# Side-chain swaps in a minibinder against a PqqD family protein

The target is a PqqD family protein from Muribaculaceae.

Target sequence: MKLKANLKLRKVGRNYMLVDVSDADANITDVYTLNETAAFVWNAAADHGVHAETLASLVCEEYDVSNDIALSDIKSILQTWRLSGLIVD

Starting binder: SIIKALQQKILNIIKEAGKKPDEETKNKLRSALKEIKKEPKSEREKEIVDNTIDLGKDAIKEPDPDTIIIAYKIIAYIYKQQ

Computed backbone of the complex, before any changes:
């Protein structure tokens, strides 16, 4: 699994938006809003790969939460991103 | 619409491997920014619109192909929500 190519993360106010810059289609699915925590996970996946245990470890360090909670949240986020087309094989 | 006219310029930027936007593209972006400013429905929407206008102004001042494309897509998203 890997992040879909050509998605750029840009902070817009307090929100973060993923935008596909490879085409000019303005479909609503080409803009995906992330909260601050999800944006942290996106950047971590971009730097370290889409690996749930690695991402959970980084979340634990950043947010001082238990590994079990972080891993559960990461798996849910990655599943949502896969279903939304943000993660590809 | 102004969004459709801007879309054609975005296609050219993508096709030409990210050449800097021309003055017509900047003018269309300015017009599109005016369109989204008119009717925010909530304080959250106003914040997104205001920050998108700032992003668009930055793209016009220091043109970067990715920033122009990002601004265009966020504007189109906002426009469809109105």

All structures and effects on binding described here are computed estimates, untested by experiment.

## 1. T67->I + K80->L

In the binder's fourth helix, T67 grazes target R10 and K80 hydrogen-bonds to the backbone of target A26. Predicted affinity decreases sharply, and the starting design remains the baseline. No reliable pose emerges. Leucine's side chain cannot form that hydrogen bond, but either swap could be responsible.

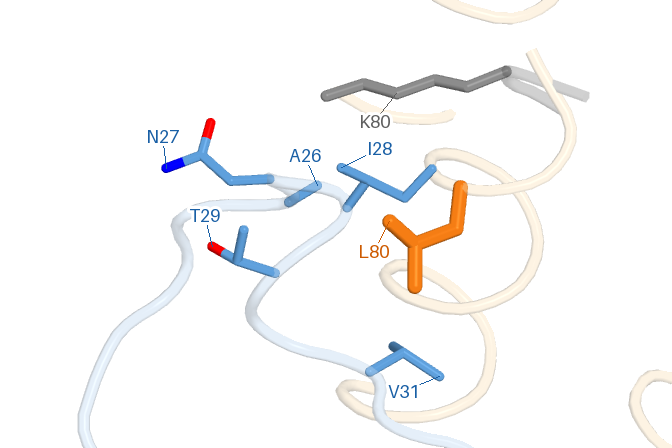
K80->L laid onto the earlier pose near target A26, I28 and T29, with the old side chain gray, the new one orange and target residues blue. Only one of the repeated predictions is pictured each time, with dashes for its possible hydrogen bonds; the discussion ignores those that don't recur across predictions.

## 2. D66->E + K80->N

Binder D66, also in helix 4, forms a salt bridge with target K8, while K80 bonds to target A26. Predicted binding is stronger, and this mutant becomes the baseline. N80 keeps the backbone hydrogen bond through its amide, and the longer E66 rests against target K8 without the salt bridge. These contacts do not explain the gain.

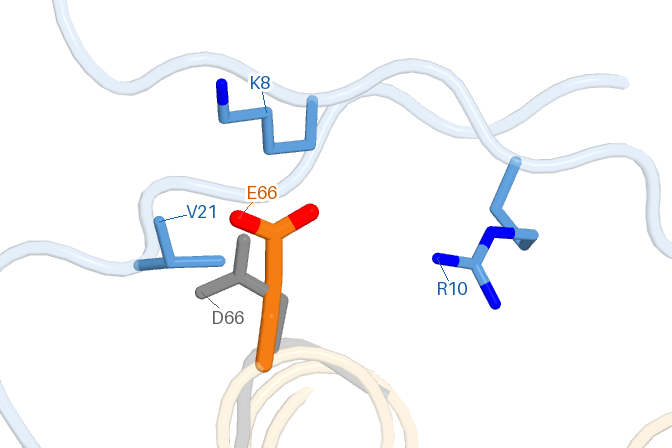
D66->E beside target K8, R10 and V21.

## 3. L11->S + I74->L

Binder L11, in helix 1, lies against target A24, and I74, in helix 4, against the strand residues M17 and V19 of the target. The modelled interface deteriorates, so both swaps are dropped. S11 only brushes target A24, and L74 trades target V19 for V31. Binder Q7 and Y72 lose their hydrogen bonds to target A24, while helix 3 gains contacts around target R14. A smaller residue at 11 or different branching at 74 may unsettle the fit.

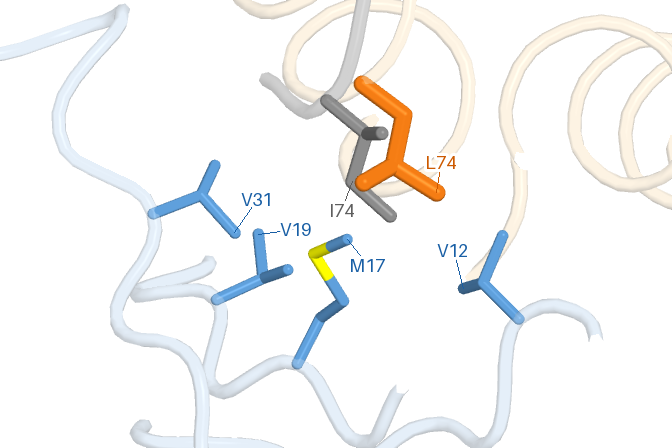
I74->L among target V12, M17, V19 and V31.

## 4. I14->M + Y77->P

Binder I14, in helix 1, meets target loop residues S22 to A24, and Y77, in helix 4, covers target I28 and V31. The pair is predicted to weaken binding greatly and is discarded. The model finds no dependable pose. Proline is the likelier cause, since it removes an aromatic surface and disrupts helical hydrogen bonding, though it is not tested alone.

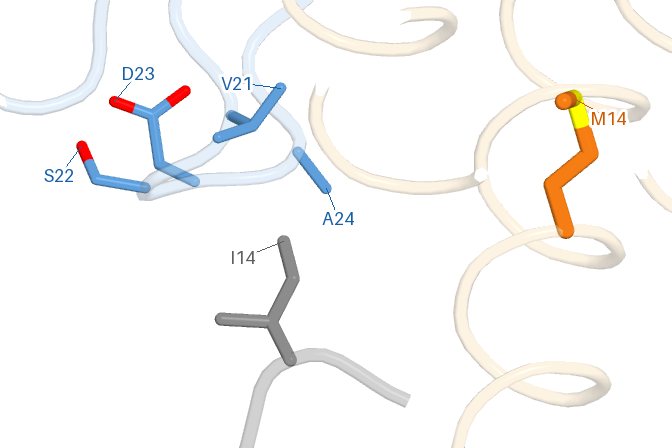
I14->M laid onto the earlier pose beside target V21, S22, D23 and A24.

## 5. L11->V + I74->F

Binder L11 touches target A24, and I74 touches target M17 and V19. Predicted binding is far weaker, and the baseline stands. The mutant has no convincing placement. A rigid ring at 74 may fit the target's strands poorly, although shortening residue 11 could also contribute.

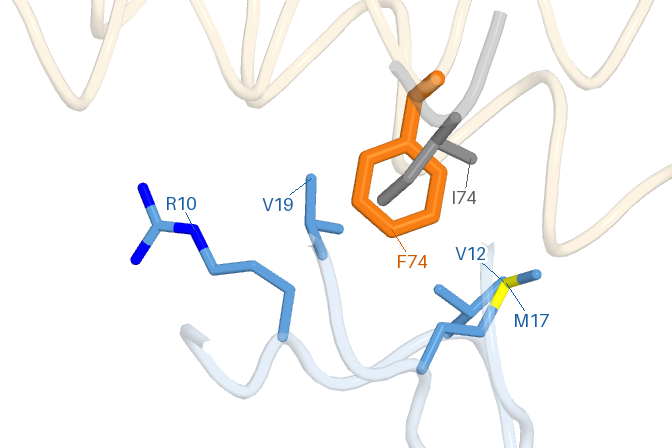
I74->F near target R10, V12, M17 and V19.

## 6. E47->D + K73->L

Binder E47, in helix 3, forms a salt bridge and a backbone hydrogen bond with target R14. K73, in helix 4, lies along target V19, bonds to the backbone of target D20, D23 and D25, and pairs with the charges of target D23 and D30. Predicted affinity decreases steeply, and neither swap is kept.

D47 loses its salt bridge but keeps the backbone bond and reaches target G13 and N15. L73 retains only target V19, and binder Y77 loses target I28. Removing a positive charge from this acidic loop probably accounts for much of the loss.

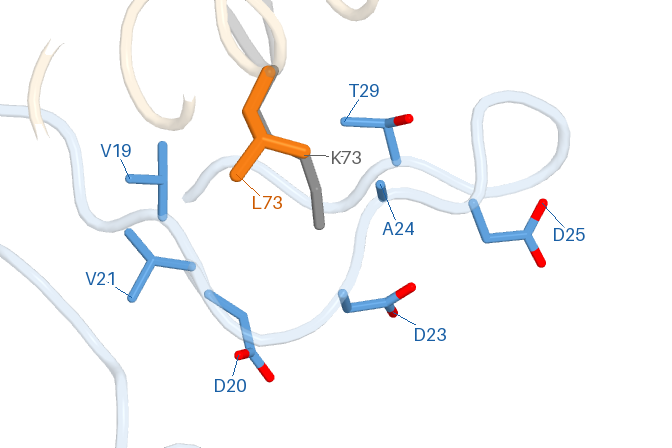
K73->L beside target V19, D20, D23 and D25.

## 7. T67->W + I74->W

Binder T67 lightly touches target R10, and I74 sits on target M17 and V19. These swaps are predicted to diminish binding severely and are set aside. No trustworthy pose results, and either tryptophan could crowd the interface. Leucine, phenylalanine and tryptophan at 74 all accompany losses, suggesting a preference for isoleucine's shape, though each comes with another swap.

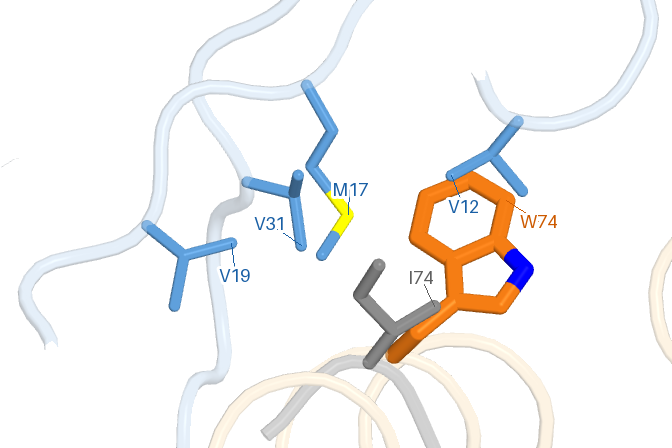
I74->W among target V12, M17, V19 and V31.

## 8. Q7->L + S42->T

Binder Q7, in helix 1, touches target A24 and hydrogen-bonds to its backbone, while S42, in a loop, has no lasting target contact. The modelled interface improves, making this mutant the baseline.

Neither new residue holds a steady contact, but the pose shifts. Binder I10 and L11 leave target A24, and I14 leaves target S22. Binder D58 gains a salt bridge with target R10, I74 also reaches that arginine, and E66 meets target V21. Releasing helix 1 may let helices 3 and 4 settle better on the strands, but neither swap can be credited alone.

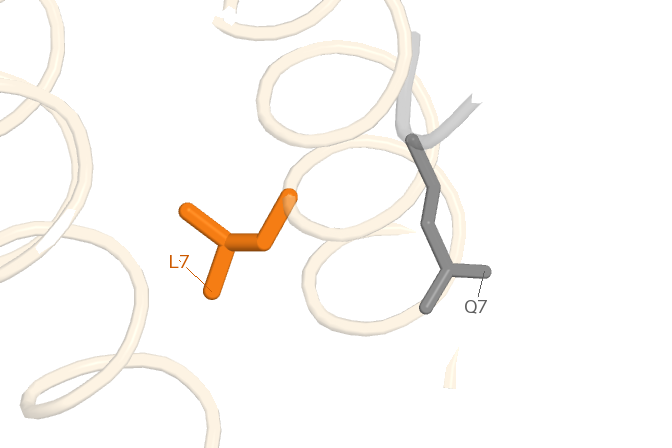
Q7->L with the earlier binder laid onto this mutant's pose, and no target residue close enough to draw.

## 9. E24->K + E39->K

Both glutamates lie in binder helix 2, without steady target contacts. Predicted affinity is essentially unchanged, and the baseline stays. The lysines make no lasting contact either, which probably explains why reversing the charges matters little.

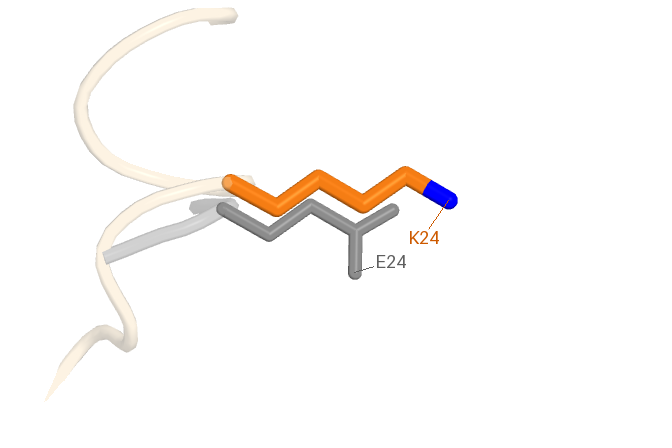
E24->K, with no target residue near enough to show.

## 10. T25->A + E66->D

Binder T25, in helix 2, is off the interface, and E66 rests on target V21. Predicted binding holds level, so neither swap is adopted. A25 stays clear of the target and D66 still reaches target V21, suggesting that either acid serves in this pose.

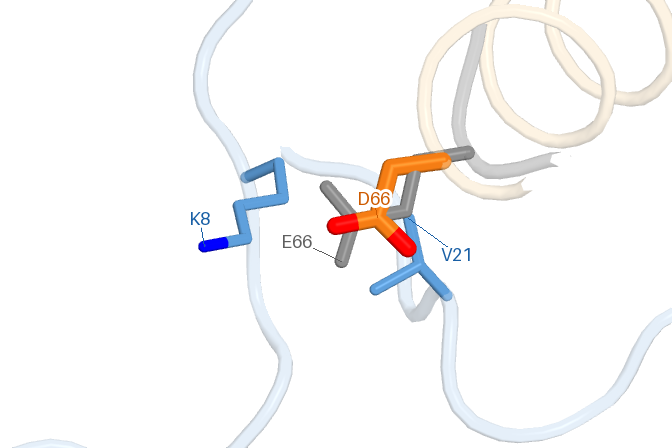
E66->D beside target K8 and V21.

## 11. E43->D + V49->A

Neither E43 nor V49, in binder helix 3, steadily touches the target. The modelled interface is about as good as before, and the baseline is retained. The shorter replacements also stay out of contact. Binder D54 gains a salt bridge with target R10, with no evident benefit.

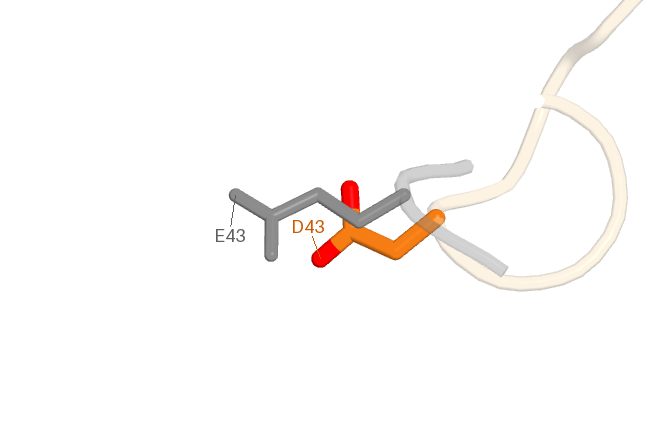
E43->D, with no target residue within drawing range.

## 12. E66->D + N80->S

Binder E66 contacts target V21, and N80 now only skims target T29. Predicted affinity stays about the same, and the swaps are not carried forward. D66 keeps its contact and S80 brushes target I28, so position 80 appears peripheral in this pose.

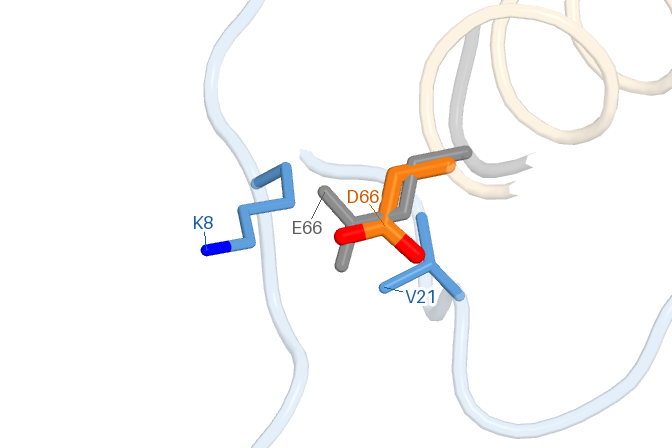
E66->D near target K8 and V21.

## 13. K15->R + N80->D

Binder K15, in helix 1, has no stable target contact, and N80 grazes target T29. Predicted binding is little altered, leaving the baseline in place. Neither replacement engages the target, and the faint contact at 80 seems dispensable.

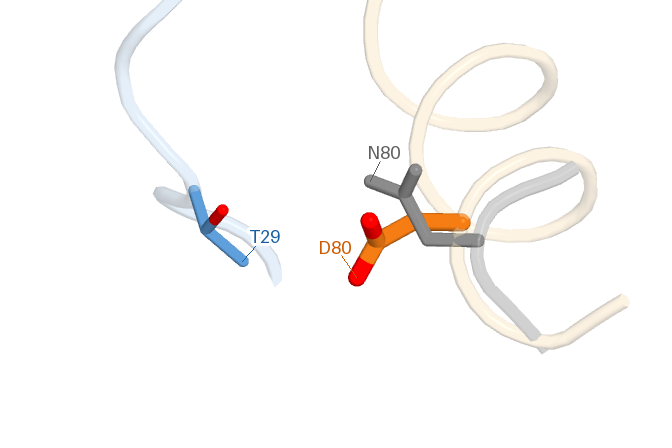
N80->D near target T29.

## 14. K15->R + A76->G

Binder K15 is away from the interface, and A76, in helix 4, just reaches target T29. The modelled interface neither improves nor deteriorates appreciably, so the baseline holds. Neither new residue keeps a target contact, while binder E66 picks up target K8. The alanine's light touch apparently contributes little.

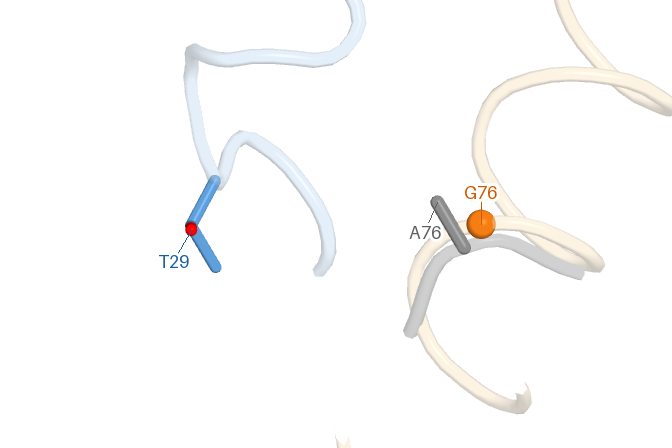
A76->G near target T29.

## 15. E66->D + I69->V

Binder E66 and I69, a turn apart in helix 4, both lean on target V21. Predicted affinity is comparable, and the baseline is unchanged. Both shorter residues still reach that valine, which may explain the tolerance.

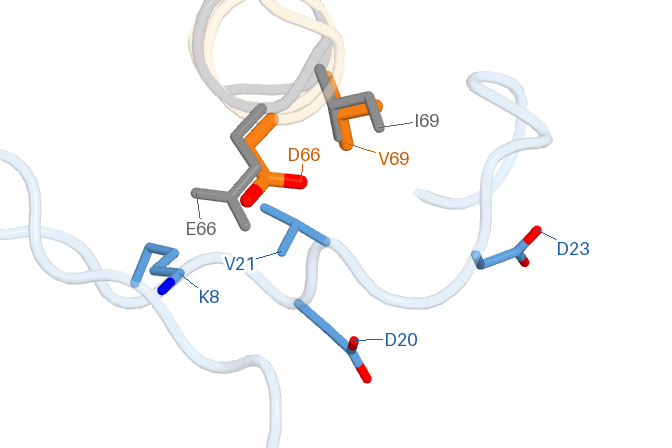
I69->V and E66->D near target K8, D20, V21 and D23.

## 16. D58->S + I69->F

Binder D58, in helix 3, forms a salt bridge with target R10, and I69 contacts target V21. The mutant is predicted to weaken binding and is not kept. S58 barely reaches the arginine, F69 stays on the valine, and binder E66 gains target K8. The lost charge pair is a plausible cause, though the ring's bulk may also matter.

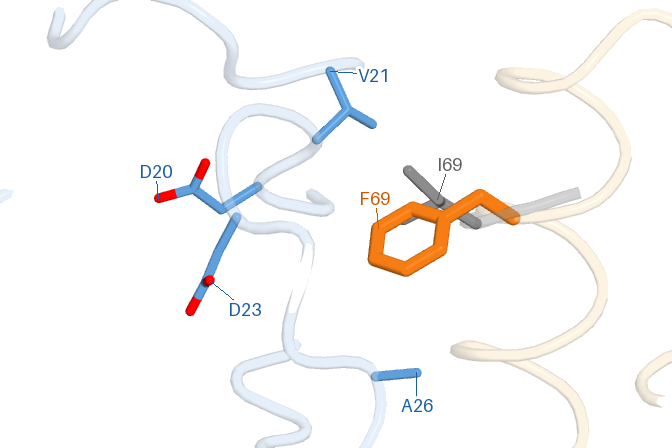
I69->F beside target D20, V21, D23 and A26.

## What the target wants from a binder

The best design is mutant 8, carrying Q7->L + S42->T + D66->E + K80->N. Its predicted binding is far stronger than the starting design's, and its interface is modelled with confidence.

Final binder: SIIKALLQKILNIIKEAGKKPDEETKNKLRSALKEIKKEPKTEREKEIVDNTIDLGKDAIKEPDPETIIIAYKIIAYIYNQQ

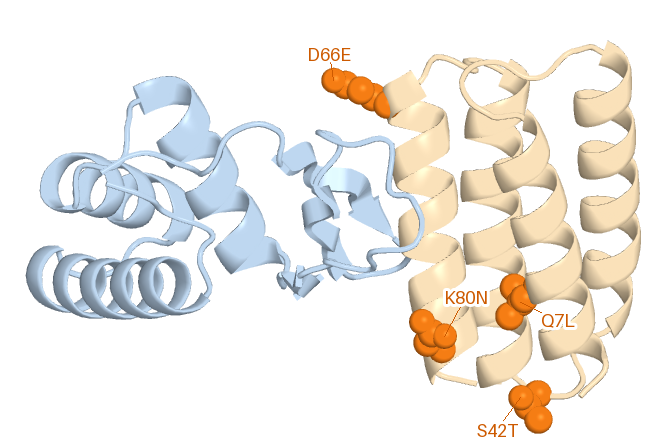
The final complex, with the target pale blue, the binder pale orange and side chains that differ from the start as orange spheres.

The predictions favor an interface carried by binder helices 3 and 4. Its nonpolar center places I70 and I74 over target R10 and V19, with I74 also reaching target V12 and M17. Binder Y77 covers target M17 and V31, Y72 meets target A26, and isoleucine or valine at 69 sits with either acid at 66 against target V21.

Around this center, the models favor lysine at 73, for target D23 and the backbone of target D20, and aspartate at 58, for target R10. Binder L55 also rests on that arginine, and N51 bonds to the backbone of target G13. Helix 1's hold on target A24 appears dispensable, and position 80 tolerates small polar residues in the final pose.

On the evidence of paired swaps, the predictions argue against replacing I74, enlarging T67, placing proline at 77, or removing the charge at 58 or 73.